The target is bacterial thioredoxin.

Target sequence: MPFSSISVCPGCGANNRVPAARLADTGRCGACKVPLPPVGEPLNVNQAAFDEIIGAAKVPVLVDFWAEWCGPCRMAAPEVHLLAREVAGQALVLKVDTEAEPRLAARFQVQSIPYFVVFRNGQPALQRAGFTGRAEMRRWLTP

Starting binder sequence: SPDEAFEAEFRLFQVLFEQFRGLARQGGPDGRRRAGELMQVLFDMMSRLYYYIRIQQKRRPGEEIFNERYNQLNRYWEEIYAFYESQ

Folding the sequences together gives this model.
Amino acid sequence: MPFSSISVCPGCGANNRVPAARLADTGRCGACKVPLPPVGEPLNVNQAAFDEIIGAAKVPVLVDFWAEWCGPCRMAAPEVHLLAREVAGQALVLKVDTEAEPRLAARFQVQSIPYFVVFRNGQPALQRAGFTGRAEMRRWLTP
Amino acid sequence: SPDEAFEAEFRLFQVLFEQFRGLARQGGPDGRRRAGELMQVLFDMMSRLYYYIRIQQKRRPGEEIFNERYNQLNRYWEEIYAFYESQ
Repeated sequence: MPFSSISVCPGCGANNRVPAARLADTGRCGACKVPLPPVGEPLNVNQAAFDEIIGAAKVPVLVDFWAEWCGPCRMAAPEVHLLAREVAGQALVLKVDTEAEPRLAARFQVQSIPYFVVFRNGQPALQRAGFTGRAEMRRWLTP
Repeated sequence: SPDEAFEAEFRLFQVLFEQFRGLARQGGPDGRRRAGELMQVLFDMMSRLYYYIRIQQKRRPGEEIFNERYNQLNRYWEEIYAFYESQ
């Protein structure tokens, strides 16, 4: 199955399936036609979803490689969540659990966490290790 | 060896953490600024140290040293984060 996110319509409460290519778009509810806001939260992805989203994205994508056992990752999580809300429509934020996706982590040679990679036009453009605040992460996502 | 490199970096982290702690306790604008700069270095080192520890905990679960290092890092993290939140 192709990746899709579920967006709840703010007007009528209907569930709307949002494909990878439209995650950063303002859509329209299939039931009542009101606008659906772009995704404004981090998306937890497996390898298949990661590949589909990176391949389809028309905006920068920040990827947060993390794990539950990592104290600094736990403190980065609220910053990443707020960032995703702040950049909705202008960038996407993905989270990759390195315990669940060890092959994906290995593909990007992750040897420290939290680890951040910014993708532009499907290609890695920036890589940073270690905890950082969302103001700095936002700078990574602007042209 | 990788274990020796890890222990050396852990020991360096401990030295830098004590410098951070001293600056944080001193306080004042200069103490807080310098502690904050050192904190960023400590964050970077912690990301590598945690990762190595977890790999070894999975590969060698009978080696208590890695559980000990994990617990030590968690205690260091709590102090660093308390400083971060106070800024």

Every structure and every effect on binding described here is predicted by computation, not measured.

## Mutant 1: Y81N

Y81N leaves predicted binding about level with the starting design, which serves as the first template. Asparagine, like tyrosine, rests against target Met75 from the binder's third helix, so the ring appears dispensable. New contacts elsewhere, including a salt bridge from binder Arg54 to target Glu99, bring no net advantage, and the change is not kept.

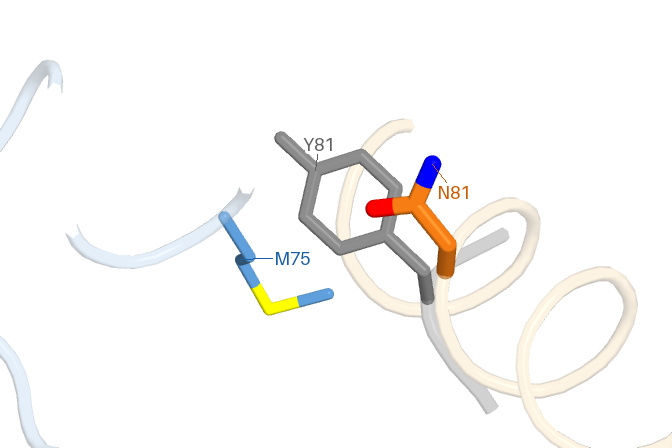
Y81N beside target Met75, with the old side chain in gray, the new one in orange and the target in blue. Each close-up shows one of several predicted models, with close polar atoms joined by dashes; a bond that most other predictions lack is treated as absent in the text.

## Mutant 2: W77R

The W77R mutant is predicted to bind worse. In the template, Trp77 on the third helix lies against target Gly71, Pro72 and Met75; with arginine, the binder cannot be placed reliably. A charged side chain is probably a poor match for this nonpolar patch.

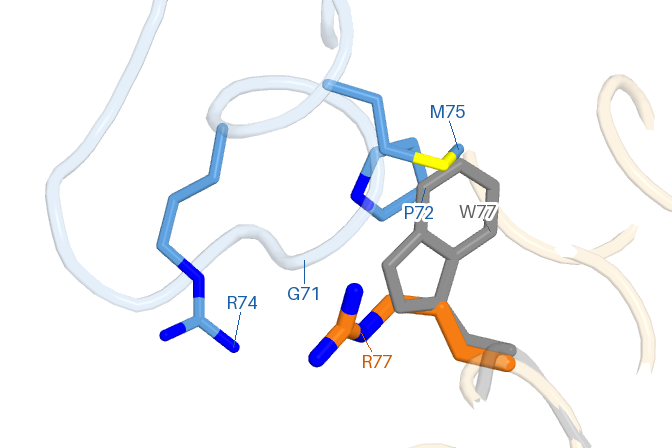
W77R with target Gly71, Pro72, Arg74 and Met75.

## Mutant 3: S47T and Y81W

Together, S47T and Y81W have a negative predicted effect. Binder Ser47, on the second helix, sits against target Ser112 and Ile113, with a hydrogen bond between its backbone and that of Ile113, while binder Tyr81 touches target Met75. The mutant's binding arrangement is uncertain. Either larger side chain could crowd the interface, and their effects cannot be separated.

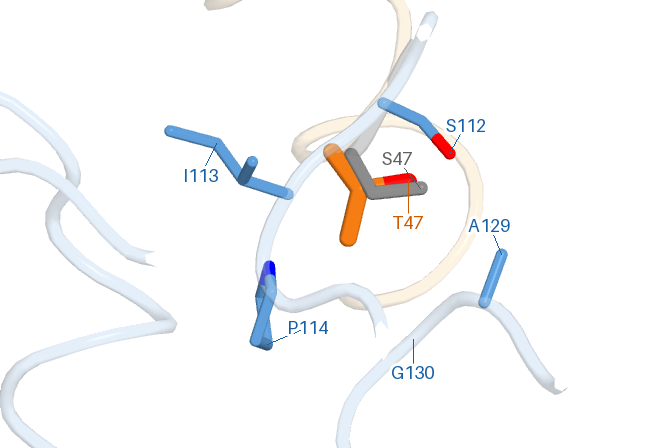
S47T with target Ser112, Ile113 and Pro114.

## Mutant 4: Y51M and Y81M

The mutant carrying Y51M and Y81M ranks worse than the template. Binder Tyr51, on the second helix, lies along the target loop from Val110 to Ile113 and hydrogen-bonds to the Val110 backbone. Methionine has neither the ring nor the hydroxyl, which may matter here. However, no dependable complex is modelled, and replacing binder Tyr81 at target Met75 could also contribute.

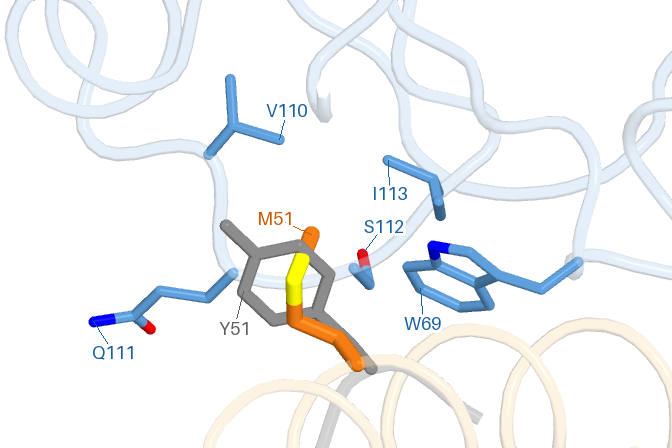
Y51M with target Trp69 and the loop from Val110 to Ile113.

## Mutant 5: S47I

S47I alone gives a poorer predicted binder. The template's serine fits closely against target Ser112 and Ile113, whereas the mutant's position on the target is unresolved. Isoleucine, like the threonine tried earlier, branches next to the backbone, which suggests that this site has little room for added bulk.

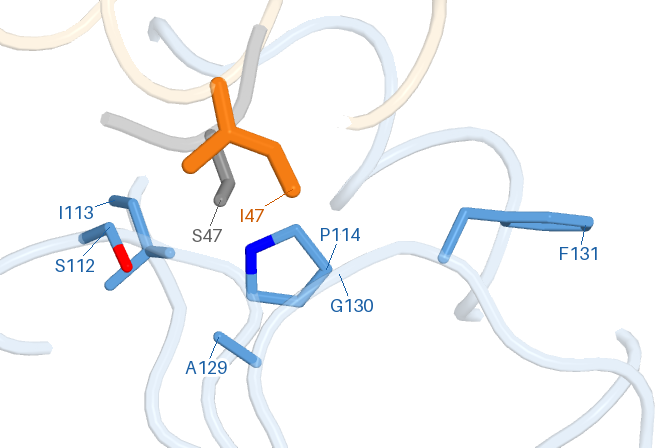
S47I with target Ser112, Ile113, Gly130 and Phe131.

## Mutant 6: F43L

With F43L, the design is predicted to bind far better and becomes the template. On the binder's second helix, Phe43 contacts only target Phe131, whereas leucine also reaches Pro72 and Met75. The smaller, nonplanar side chain probably fits this hydrophobic surface more closely.

Nearby, binder Gln40 gains a hydrogen bond to the target Phe131 backbone, and binder Met46 meets target Pro72. Binder Ser47 trades its packing and backbone-to-backbone bond for a side-chain hydrogen bond to the target Ile113 backbone.

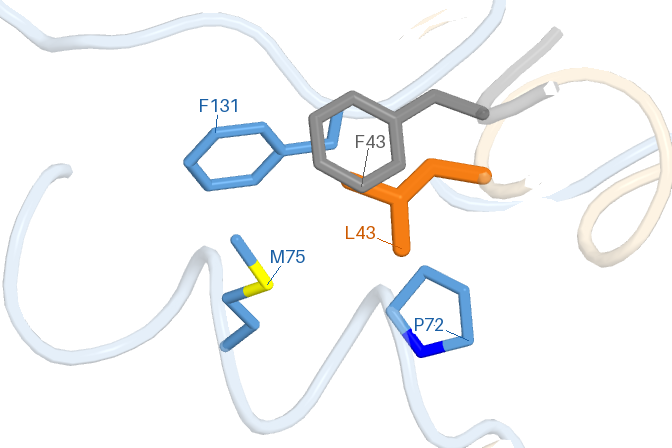
F43L with target Pro72, Met75 and Phe131.

## Mutant 7: W77I

W77I is superior by the score and joins F43L in the template. With Leu43 present, binder Trp77 touches only target Gly71, while isoleucine covers Pro72 as well. A compact nonpolar residue may let the third helix settle closer: binder Asn74 and Tyr84 now hydrogen-bond to target Arg74 and Glu79, respectively, and binder Ile80 meets target Met75. The gain comes despite binder Tyr51 losing its contacts with target Val110 and Gln111.

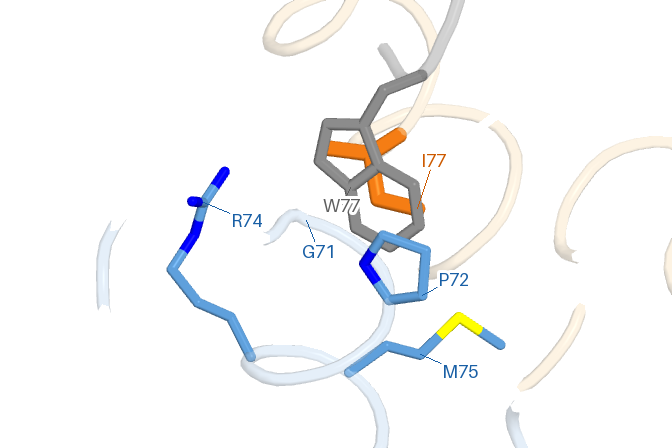
W77I with target Gly71, Pro72, Arg74 and Met75.

## Mutant 8: Y50N

The predicted effect of Y50N is negative. From the second helix, binder Tyr50 spans target Trp69, Cys70, Gly71 and Pro72, at thioredoxin's active site. Asparagine keeps only the Trp69 contact, and is probably too small and polar for this largely nonpolar surface.

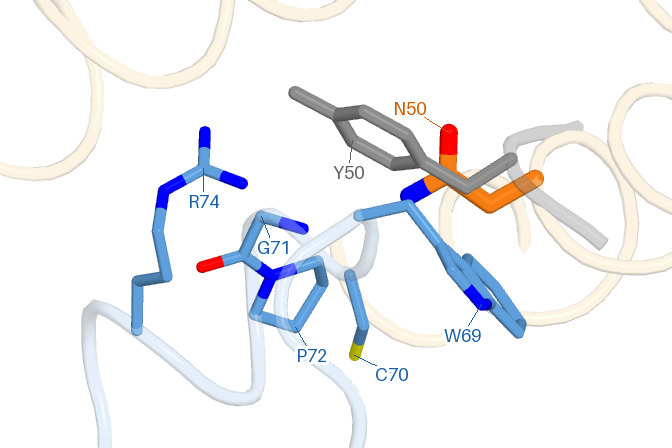
Y50N with target Trp69, Cys70, Gly71 and Pro72.

## Mutant 9: N74L

N74L makes a far poorer predicted binder. Binder Asn74, on the third helix, hydrogen-bonds to target Arg74, but leucine finds no lasting contact. Depriving the charged arginine of a polar partner is the likely cost. Binder Tyr51 regains contacts with the target loop from Val110 to Ser112, but these do not compensate.

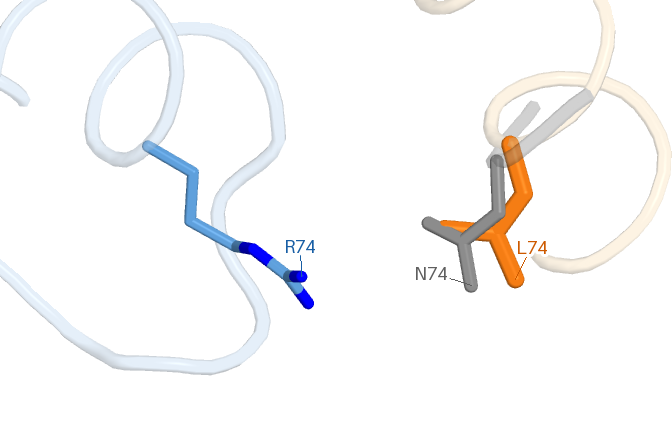
The binder's N74L change beside target Arg74.

## Mutant 10: R54I

R54I ranks about the same as the template and is not carried forward. On the second helix, binder Arg54 leans on target Trp69 and forms a salt bridge with Glu99. Isoleucine preserves only the Trp69 contact, suggesting that this charge pair adds little, perhaps because binder Lys58 also pairs with that glutamate.

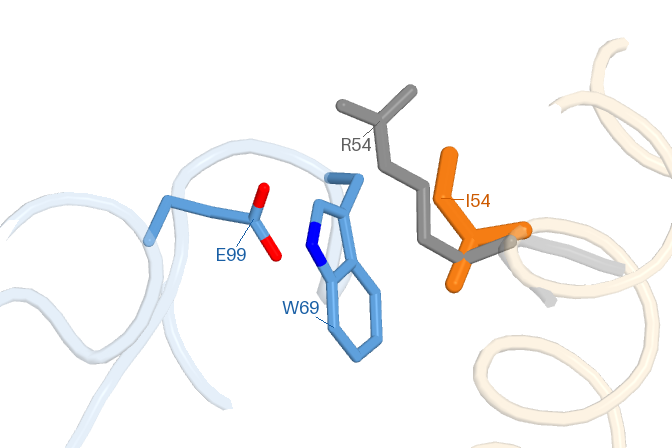
R54I with target Trp69 and Glu99.

## Mutant 11: N74Y

By the score, N74Y is inferior to the template. The hydrogen bond from binder Asn74 to target Arg74 gives way to a glancing contact. Tyrosine has a polar group, but probably holds it too far out to replace the short amide. Added contacts from binder Tyr51 and Tyr70 do not make up the difference.

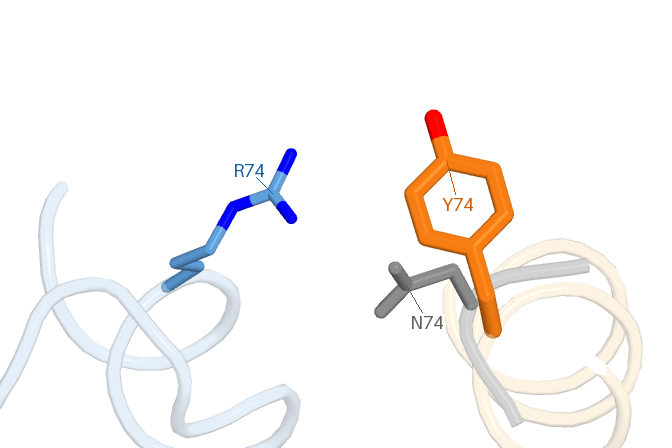
The binder's N74Y change beside target Arg74.

## Mutant 12: Y50F

The predicted effect of Y50F is neutral, so the template keeps tyrosine. Phenylalanine covers the same target stretch, from Trp69 to Pro72. This points to the ring, more than the hydroxyl, as the useful part of binder Tyr50.

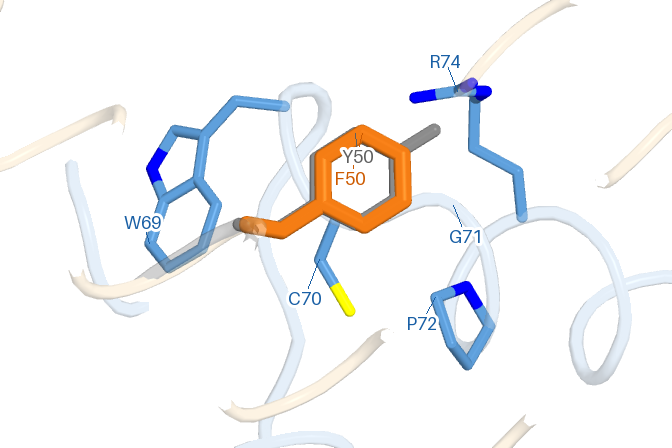
Y50F with the target segment from Trp69 to Pro72.

## Mutant 13: Y50M and Y84I

Combining Y50M with Y84I gives a mutant predicted to bind far worse. Binder Met50 retains target Trp69, Cys70 and Gly71 but loses Pro72. Near the end of the binder's third helix, Ile84 keeps target Met75 but gives up tyrosine's packing against Glu79 and Phe131 and its hydrogen bond to Glu79. The losses at position 84 are a plausible cause, although neither change is tested alone.

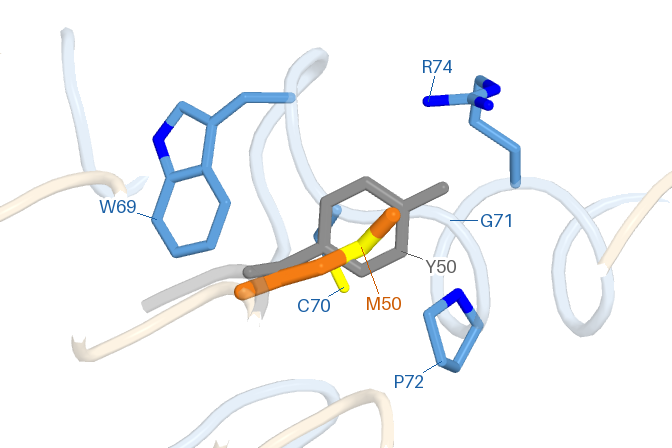
Y50M with target Trp69, Cys70, Gly71 and Pro72.

## Mutant 14: Y50L

Y50L is comparable to the template by the score and is not adopted. Leucine holds target Trp69 and Cys70 but no longer reaches Gly71 or Pro72, while binder Tyr51 picks up target Gln111. Since the similarly sized asparagine ranks worse, nonpolar character seems to matter more at position 50 than full coverage of this segment.

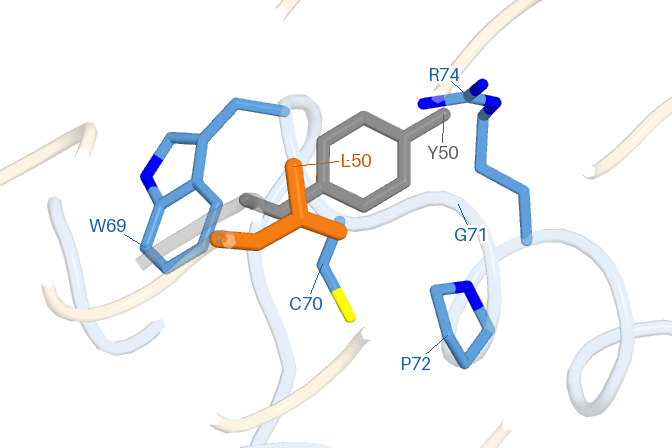
Y50L with the target segment from Trp69 to Pro72.

## Mutant 15: Y51F and Y70F

Y51F and Y70F together leave predicted binding essentially unchanged, and neither is kept. Both binder rings still contact target Trp69, from the second and third helices respectively, and Phe51 also touches target Gln111. The hydroxyls appear to be dispensable in this template.

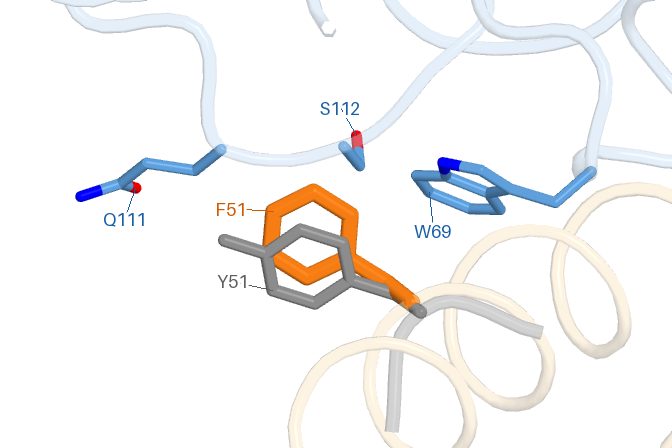
Y51F with target Trp69, Gln111 and Ser112.

## Mutant 16: K58H

The K58H mutant is predicted to bind about as well as the template, which stays in place. Binder Lys58, on the second helix, forms a salt bridge with target Glu99, whereas the shorter, mostly uncharged histidine only grazes it. As at position 54, giving up one charge pair with this glutamate seems to cost little.

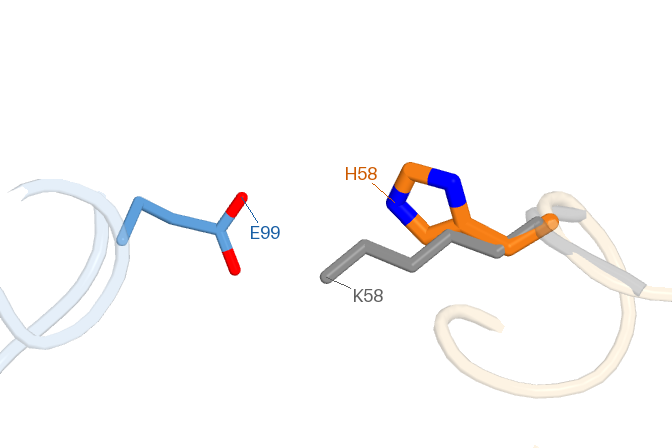
K58H beside target Glu99.

## Mutant 17: L49M

L49M has no appreciable predicted effect and is not retained. Neither leucine nor methionine at this second-helix position makes sustained contact with the target, consistent with a conservative exchange outside the interface.

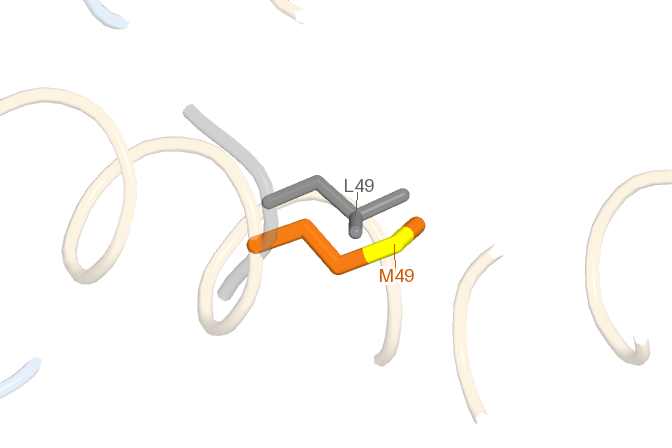
L49M, with no target residue near enough to be drawn.

## Mutant 18: Y51W and N74E

The pair Y51W and N74E ranks better, and both changes are kept. Binder Tyr51 touches only target Trp69 in the template; tryptophan also extends along the target loop from Val110 to Ile113 and hydrogen-bonds to the Gln111 backbone. Binder Glu74 turns the hydrogen bond with target Arg74 into a salt bridge, and binder Tyr70 gains a hydrogen bond to the target Trp69 backbone. The broader ring and the complementary charge could each help, but their contributions are not separated.

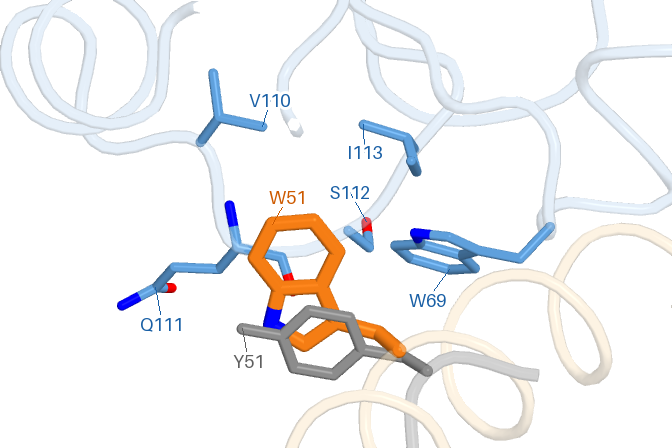
Y51W with target Trp69, Val110, Gln111, Ser112 and Ile113.

## The best design and what the predictions favor

The best design in the series carries F43L, Y51W, N74E and W77I. It is predicted to bind far better than the starting design, and its interface is modelled with confidence.

Final binder sequence: SPDEAFEAEFRLFQVLFEQFRGLARQGGPDGRRRAGELMQVLLDMMSRLYWYIRIQQKRRPGEEIFNERYNQLERYIEEIYAFYESQ

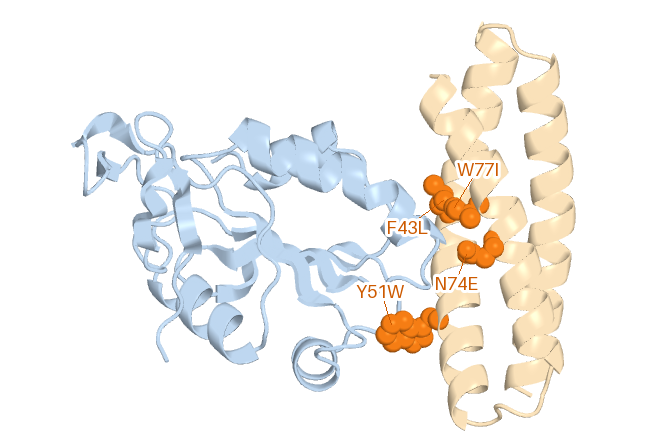
The final complex, with the target in pale blue, the binder in pale orange and the side chains that differ from the start as orange spheres.

The predictions favor a binder that covers the nonpolar surface around target Trp69, Pro72, Met75 and Phe131 with closely fitting hydrophobic side chains. At binder positions 43 and 77, leucine and isoleucine are preferred to the larger aromatics. Position 50 accepts tyrosine, phenylalanine or leucine. Along the target loop from Val110 to Ile113, the best design places a small serine at 47 and a broad tryptophan at 51, both hydrogen-bonded to the target backbone.

Around this core, binder position 74 favors a polar partner for target Arg74, either asparagine or glutamate, the latter tested only alongside Trp51. Binder Tyr84, which reaches target Met75, Glu79 and Phe131, is probably worth preserving, though that evidence also comes from a double mutant. Binder positions 49, 54, 58 and 81 each tolerate the single change tried, and either salt bridge to target Glu99 can be given up individually.

The predictions argue against branched bulk at binder position 47, a short polar side chain at 50, leucine or tyrosine at 74, and arginine at 77.